The target is the enamine deaminase RidA (YjgF/YER057c/UK114 family) from Amycolatopsis australiensis.

Target sequence: MVTIERQNPPGLHTPPGYHHVTTTTARRTVYLAGQCPLSPAGEVVAGGLARQVAQVASNTAAALAAAGATPADVVRTVIYVVTTERETLSEVWAQLTTSEIAEAFTSASTLLGVAQLGYPGQLVELEVTAALD

Starting nanobody, numbered sequentially: QVQLVESGGGLVQAGGSLRLSCAASGSIGNILNMGWYRQAPGKQRELVATILSPGFKFYADSVKGRFTISRDNAKNTVYLQMNSLKPEDTAVYYCRHQGYDGSKFLGYWGQGTQVTVSS

Predicted structure:
Amino acid sequence: MVTIERQNPPGLHTPPGYHHVTTTTARRTVYLAGQCPLSPAGEVVAGGLARQVAQVASNTAAALAAAGATPADVVRTVIYVVTTERETLSEVWAQLTTSEIAEAFTSASTLLGVAQLGYPGQLVELEVTAALD
Amino acid sequence: QVQLVESGGGLVQAGGSLRLSCAASGSIGNILNMGWYRQAPGKQRELVATILSPGFKFYADSVKGRFTISRDNAKNTVYLQMNSLKPEDTAVYYCRHQGYDGSKFLGYWGQGTQVTVSS
């Protein structure tokens, strides 16, 4: 039995969906590579940021499934968005929290604006860690 | 258990406005998001807008600039203000609520409210 506990301790603010602390006693740690908005053919998908976020969510779901994990098993996320605008960060967060991997974002999560990501035209990347027994 | 009841749909001419409401009742636990989806005849249900908090909202590209999502925490109610309506907005609009109910991550749907936009 894997125990993953999500806590918002007294004295810390109420977060918009994530938890301040995620704790696990699981024996196996699954590290996904940073998930990028590439199609299976290796192209950054067209259609702008919202389309890229959808692709990253789909790619993350597939990578989790390949490891035998589900979004419920996720203990940590880091979201990288190419932007200088706070409103863009909030839009990406809101989209991810309604995606097919929405439960992953109840874990300990970090949302960042960055200057660039690795693939030409890439606007978003998702780093995920999961715990399994 | 959460019950969601939508209201505010109806028939309106293109260019008009409607305001949808979704009242949540029951065991309202640790809510991740509240939002609106729509389904037009012969099409898949699509996300229209979602809100986690006043600073964290998302809109589908097709409605951005025309629709505004908001919530009233005291009434456990989420709203969708729909302005500059187009015939393409004709659909059944569903409220959705996701979060933890105890240890389980669950989603709840309302029954839907019809919005019809005539040309």
């Amino acid at each position: 039995m894997v125990t993953i506990e999500r806590q918002n301790p007294p004295g810390l603010h109420t977060p918009p969906g994530y938890h301040h602390v995620t704790t696990t006693t699981a024996r196996r740690t699954v590290y996904l590579a940073g998930q990028c908005p590439l199609s299976p053919a290796g192209e950054v998908v067209a259609g702008g940021l919202a389309r890229q976020v959808a692709q990253v969510a789909s790619n993350t779901a597939a990578a989790l499934a390949a490891a035998g994990a589900t979004p419920a098993d996720v203990v940590r996320t880091v979201i990288y968005v190419v932007t200088t605008e706070r409103e863009t960060l909030s839009e990406v967060w809101a989209q991810l929290t309604t995606s097919e991997i929405a439960e992953a974002f109840t874990s300990a999560s970090t949302l960042l604006g960055v200057a660039q990501l690795g693939y030409p035209g890439q606007l978003v990347e998702l780093e995920v860690t999961a715990a399994l027994d | 258990q959460v019950q969601l009841v939508e209201s505010g749909g109806g028939l309106v001419q293109a260019g008009g406005s409607l305001r949808l409401s979704c009242a949540a009742s029951g065991s309202i636990g640790n809510i991740l998001n509240m939002g609106w989806y729509r389904q037009a005849p012969g099409k898949q249900r699509e996300l229209v807008a979602t809100i986690l908090s006043p600073g964290f909202k998302f809109y589908a590209d097709s409605v951005k600039g025309r629709f505004t999502i908001s919530r009233d925490n005291a009434k456990n109610t989420v709203y969708l203000q729909m302005n500059s309506l187009k015939p393409e907005d004709t659909a059944v609009y569903y409220c959705r609520h996701q979060g933890y109910d105890g240890s389980k991550f669950l989603g709840y749907w309302g029954q839907g409210t019809q919005v019809t936009v005539s040309s």

Every structure and binding effect here is a computer prediction, not a measurement.

Q: A candidate nanobody has tryptophan in place of Phe56, threonine in place of Lys57 and leucine in place of Phe105. Is its predicted binding better, worse or tied?

A: Worse. Neither it nor the parent sequence docks reliably, so no contacts explain these CDR2 and CDR3 swaps.

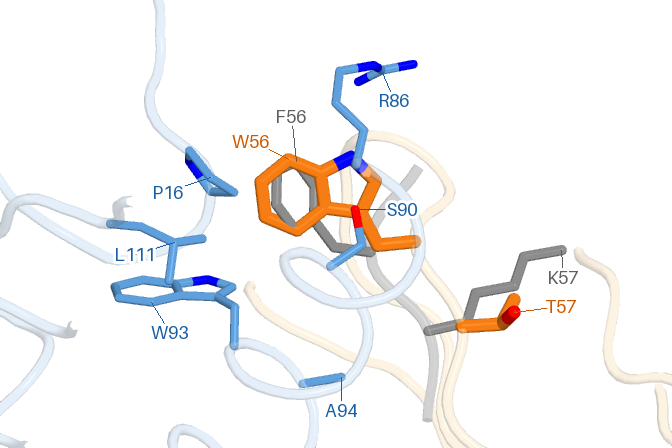
Swaps to Trp56 and Thr57 near target Pro16, Ser90 and Trp93, with old side chains gray, new ones orange and target residues blue. The close-ups each come from a single predicted structure, whose polar contacts are dashed; the description keeps to bonds found in a majority of the models.

Q: Say we put valine in place of Ser53, and glutamate in place of both Gly55 and Gln98. Is a gain, a loss or no real change predicted?

A: A loss. The swaps add two negative charges across CDR2 and CDR3, but with the binder's placement still uncertain, the cause is unknown.

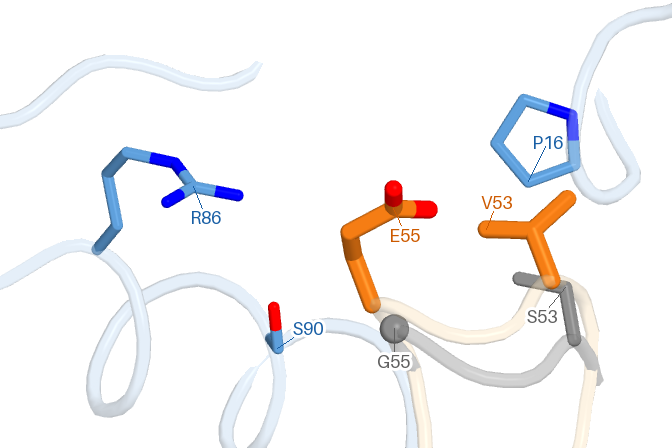
Swaps to Val53 and Glu55, with target Pro16, Arg86 and Ser90.

Q: Does predicted binding improve with lysine in place of Thr50, methionine in place of Leu52 and isoleucine in place of Phe105?

A: No, it declines. Two CDR2 changes and the loss of a CDR3 ring again yield no dependable complex to interpret. The starting sequence remains the parent.

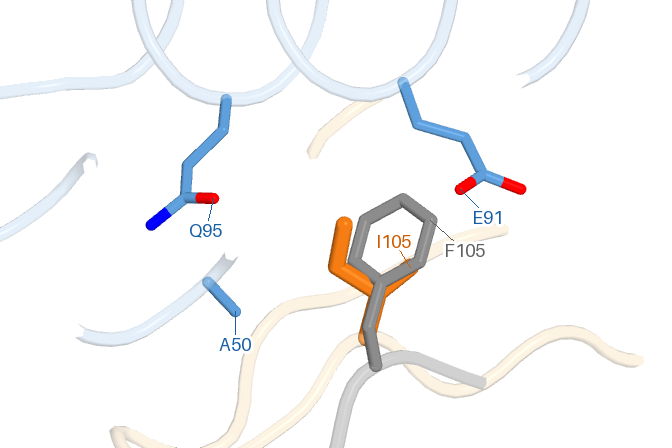
The swap to Ile105, overlaid on the candidate's pose, with target Ala50, Glu91 and Gln95.

Q: What happens to binding with asparagine in place of Leu32, phenylalanine in place of Ser53 and serine in place of Phe56?

A: It is predicted to go down. CDR1 becomes more polar and CDR2 has its ring at a different position, but there are no trustworthy contacts to compare.

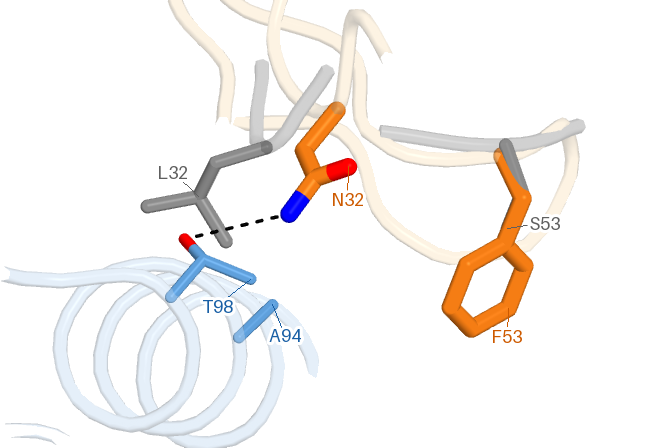
Swaps to Asn32 and Phe53, overlaid on the candidate's pose, with target Ala94 and Thr98.

Q: Which way does predicted binding move with isoleucine in place of Leu32 and tyrosine in place of Phe105?

A: Upward, and a credible pose appears. In CDR1, Ile32 rests against the target's loop residue Gly17, whose lack of a side chain allows a close approach. In CDR3, Tyr105 lies against target helix residues Ala102, Glu103 and Thr106. A ring with a hydroxyl plausibly suits that partly polar patch, though neither swap can be credited alone. This becomes the parent sequence.

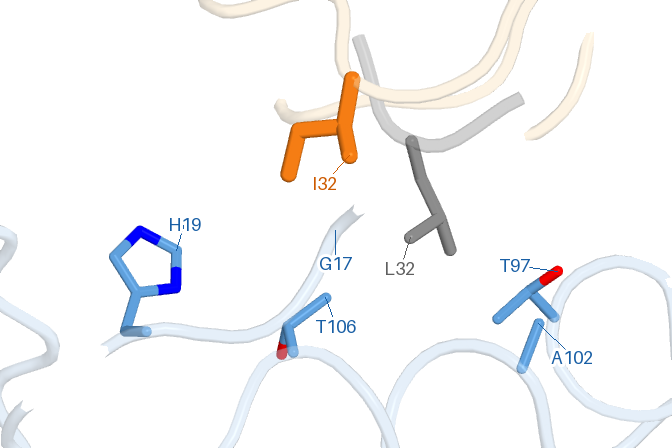
The swap to Ile32, with target Gly17, His19 and Thr97.

Q: Take tyrosine in place of Leu52, valine in place of Phe56 and aspartate in place of Phe58. Is the prediction better, worse or a tie?

A: Far worse, with no reliable pose. In the parent's CDR2, Leu52 touches target Pro16 and Thr97, Phe56 meets target Pro16, Ser90 and Trp93, and Phe58 covers target Ser90, Glu91 and Ala94. Removing both rings probably costs packing, and Asp58 may repel the target's Glu91.

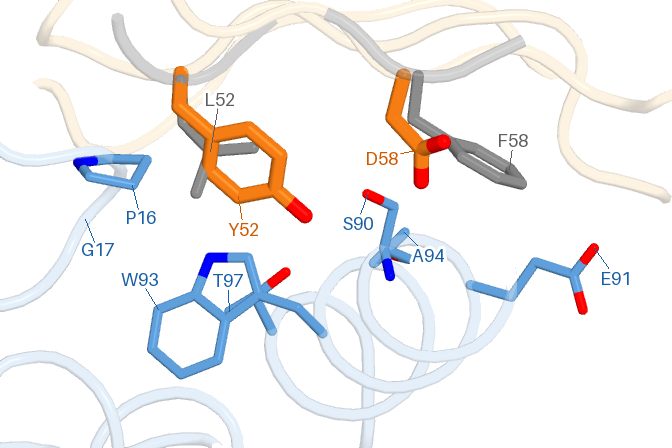
Swaps to Tyr52 and Asp58, overlaid on the parent's pose, with target Pro16, Glu91, Ala94 and Thr97.

Q: Suppose tryptophan goes in place of both Ser53 and Phe56, and arginine in place of Tyr105. Should we expect a gain, a loss or little change?

A: A large predicted loss, and docking becomes uncertain. The binder's Ser53 and Phe56 both sit against target Pro16, where two tryptophans may be too bulky. Arg105 could in principle pair with target Glu103, but it gives up tyrosine's flat packing surface.

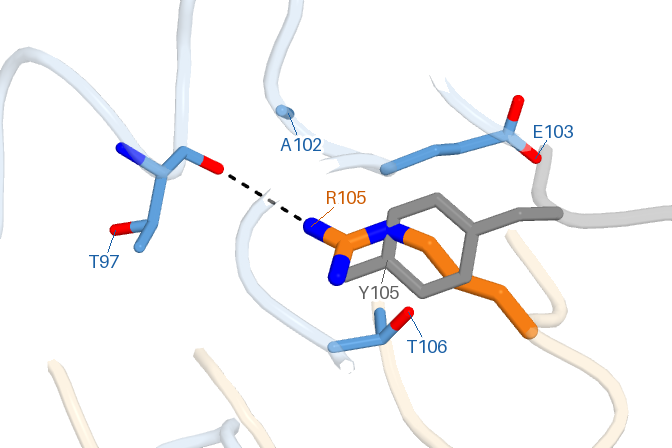
The swap to Arg105, with target Ala102, Glu103 and Thr106.

Q: Compared with the parent, is binding predicted to improve with tyrosine in place of Phe58, leucine in place of Tyr100 and aspartate in place of Gly107?

A: Yes, it improves, and the pose shifts. Tyr58 keeps the old ring's contacts with target Glu91 and Ala94 but leaves Ser90. In CDR3, Tyr100's hydrogen bond to target Thr106 gives way to Leu100 packing against target Gly17 and His19. The binder's Asp107 makes no lasting contact.

Elsewhere, the binder's Asn33 gains a hydrogen bond to target Thr97 and touches Thr98. Its Leu52 and Phe56 leave target Pro16, with Leu52 reaching target Trp93. The binder's Asp61 also moves away from the like-charged target Glu87. The benefit may come from this overall reseating, and all three swaps carry forward.

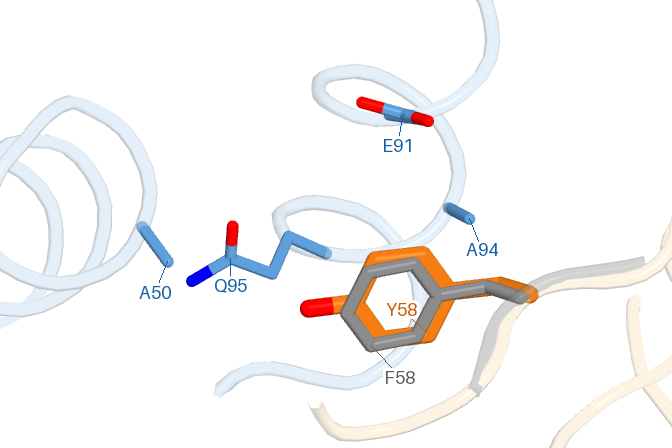
The swap to Tyr58, overlaid on the candidate's pose, with target Glu91, Ala94 and Gln95.

Q: What becomes of binding with phenylalanine in place of both Tyr58 and Leu100, and leucine in place of Tyr105?

A: It is predicted to fall steeply, leaving no convincing pose. Binder position 58 loses its hydroxyl beside target Glu91, position 100 grows bulkier at target Gly17 and His19, and position 105 loses its ring against target Glu103 and Thr106. Any of these could contribute.

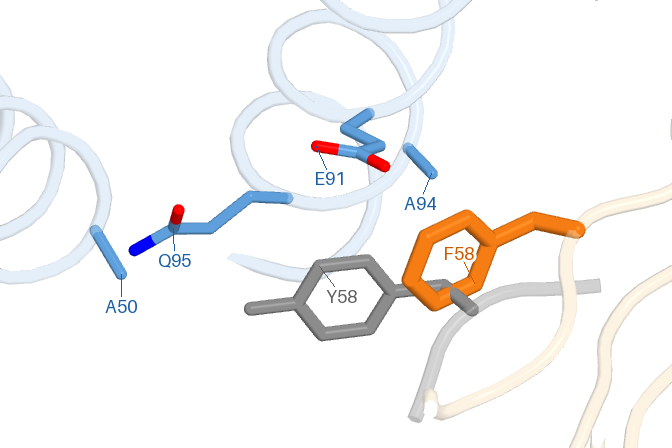
The swap to Phe58, with target Ala50, Glu91, Ala94 and Gln95.

Q: In which direction does predicted binding go with valine in place of Ile32, asparagine in place of Ser53 and lysine in place of Ser103?

A: Downward, with a shifted pose. Val32 still meets target Gly17. Asn53 grazes target residues 14 to 17, where serine grazed only Pro16. In CDR3, Ser103 nestles against target Arg6 and His19, whereas Lys103 only brushes target Thr3, Ile4 and Arg6, perhaps because the two positive charges repel.

The binder's Leu52 trades target Ala94 for Pro16 and Thr97, and its Pro54 reaches target Thr14. Its Asn33 and Phe56 lose target Thr98 and Glu87, respectively. The parent sequence stays.

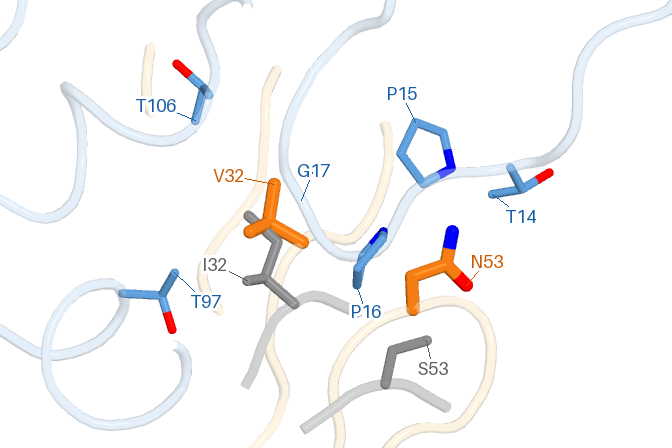
Swaps to Val32 and Asn53, with target Thr14, Pro15, Pro16 and Gly17.

Q: How does a candidate with leucine in place of Ile32, phenylalanine in place of Tyr58 and arginine in place of Gln98 rate: better, worse or tied?

A: Far worse in the prediction, with no settled placement. Two swaps undo earlier changes, beside target Gly17 and Glu91. The third removes the binder's Gln98, which hydrogen-bonds to the backbone of target Thr97. The longer, charged arginine may not fit that geometry.

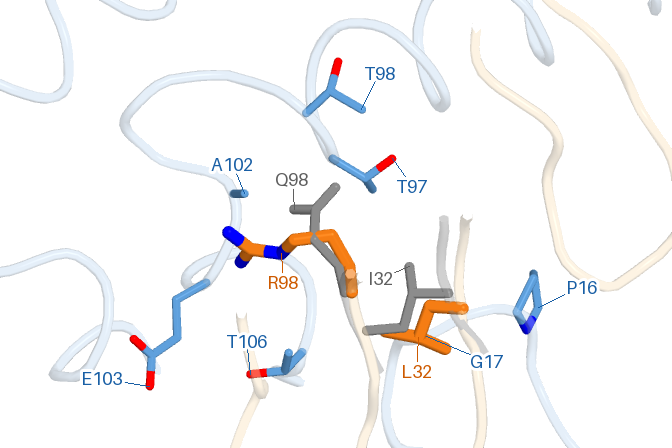
Swaps to Leu32 and Arg98, overlaid on the parent's pose, with target Gly17, Thr97 and Thr98.

Q: Say we introduce proline in place of Gly29, valine in place of Met34 and aspartate in place of Pro54. Gain, loss or no real change?

A: A predicted gain. None of these CDR1 and CDR2 positions steadily touches the target before or after, so contacts do not explain it. Proline might stiffen CDR1, but that is conjecture. This is the new parent sequence.

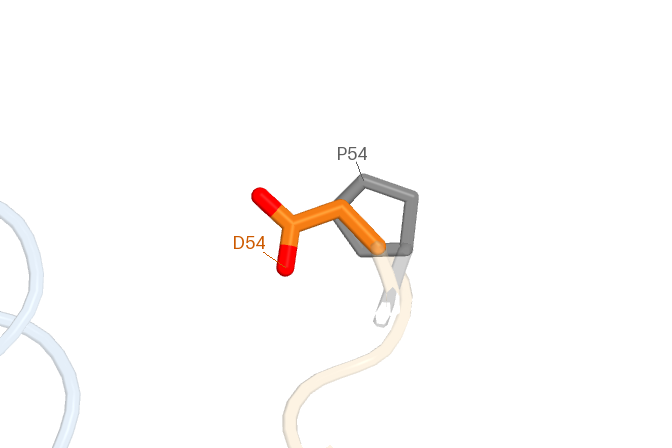
The swap to Asp54, with no target residue close enough to be drawn.

Q: Would phenylalanine in place of Asn33 and arginine in place of Ser103 improve predicted binding?

A: No, it declines sharply and the pose becomes unreliable. Phenylalanine's side chain cannot replace Asn33's hydrogen bond to target Thr97 and may crowd target Thr98. Arg103, like the earlier lysine, brings length and positive charge to a position beside target Arg6.

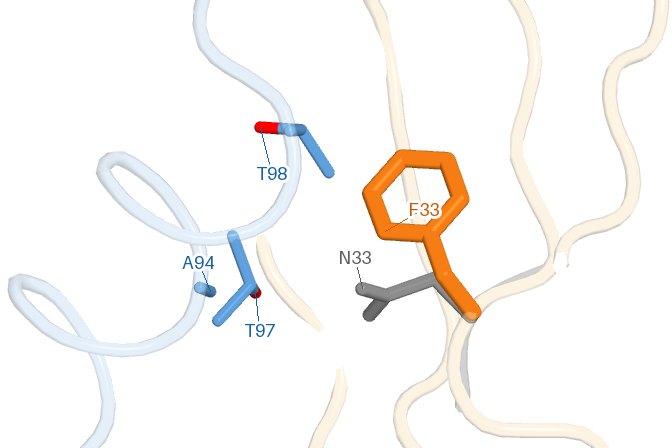
The swap to Phe33, overlaid on the parent's pose, with target Ala94, Thr97 and Thr98.

Q: What happens with tryptophan in place of Phe56, phenylalanine in place of Tyr58 and aspartate in place of Tyr105?

A: Predicted binding drops a long way, with no clear docking. The parent's Phe56 lies along target Glu87, Ser90 and Glu91, and its Tyr58 along target Glu91, Ala94 and Gln95. A larger ring and a missing hydroxyl may disturb that fit, while Asp105 would face the like-charged target Glu103.

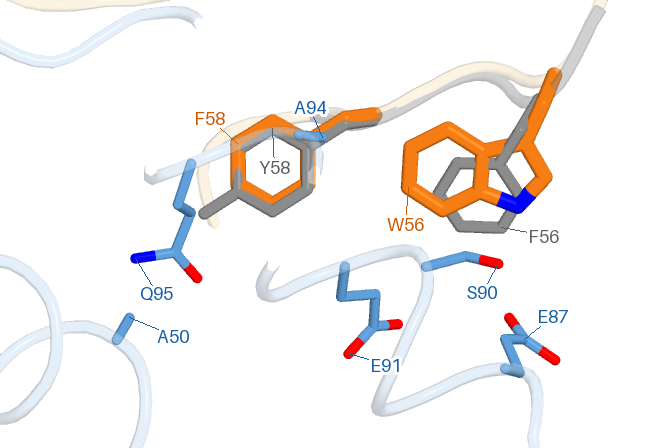
Swaps to Trp56 and Phe58, overlaid on the parent's pose, with target Glu87, Ser90, Glu91 and Gln95.

Q: Where does predicted binding head with glycine in place of Thr50 and phenylalanine in place of Gly102?

A: Steeply downward, without a dependable pose. Glycine removes the CDR2 side chain that rests on target Thr98. In CDR3, Gly102 only skims target His19, and a ring there might clash or reshape the loop.

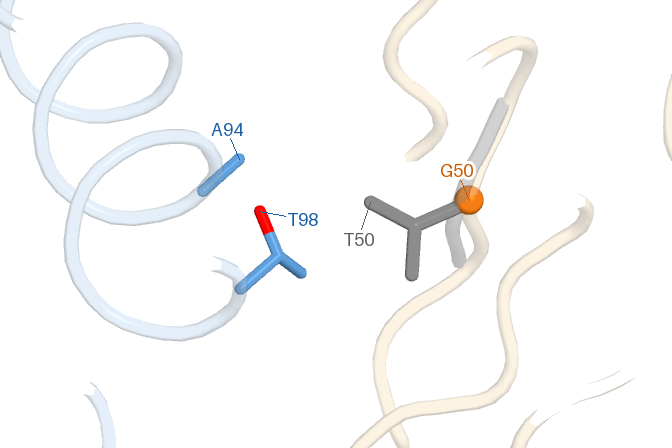
The swap to Gly50, overlaid on the parent's pose, with target Ala94 and Thr98.

The best design overall carries Pro29, Ile32, Val34, Asp54, Tyr58, Leu100, Tyr105 and Asp107. It is predicted to bind far better than the start, with moderate confidence in its interface.

Final sequence: QVQLVESGGGLVQAGGSLRLSCAASGSIPNIINVGWYRQAPGKQRELVATILSDGFKYYADSVKGRFTISRDNAKNTVYLQMNSLKPEDTAVYYCRHQGLDGSKYLDYWGQGTQVTVSS

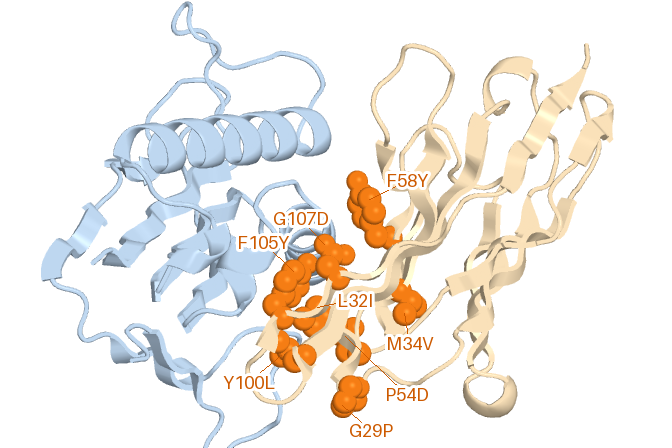
The final complex, with the target pale blue, the binder pale orange and side chains that differ from the start as orange spheres.

Because the swaps came in groups, preferences at single positions are inferences. Along the target's helical stretch from Glu87 to Gln95, the predictions favor the binder's Phe56 and Tyr58 rings, with Leu52 against target Ala94. At target Thr97 and Thr98, they favor hydrogen bonding from the binder's Asn33, Gln98 and Arg96, the latter two to the backbone, supported by packing from its Thr50. They also favor aliphatic Ile32 and Leu100 at the target's Gly17 loop, Tyr105 against target Glu103 and Thr106, and a small, neutral Ser103 beside target Arg6.

The predictions disfavor negative charge at binder positions 58 and 105, long positive side chains at 98 and 103, and added bulk at 33, 56 and 102. Every candidate that replaces Tyr58 or Tyr105 is predicted to bind far worse.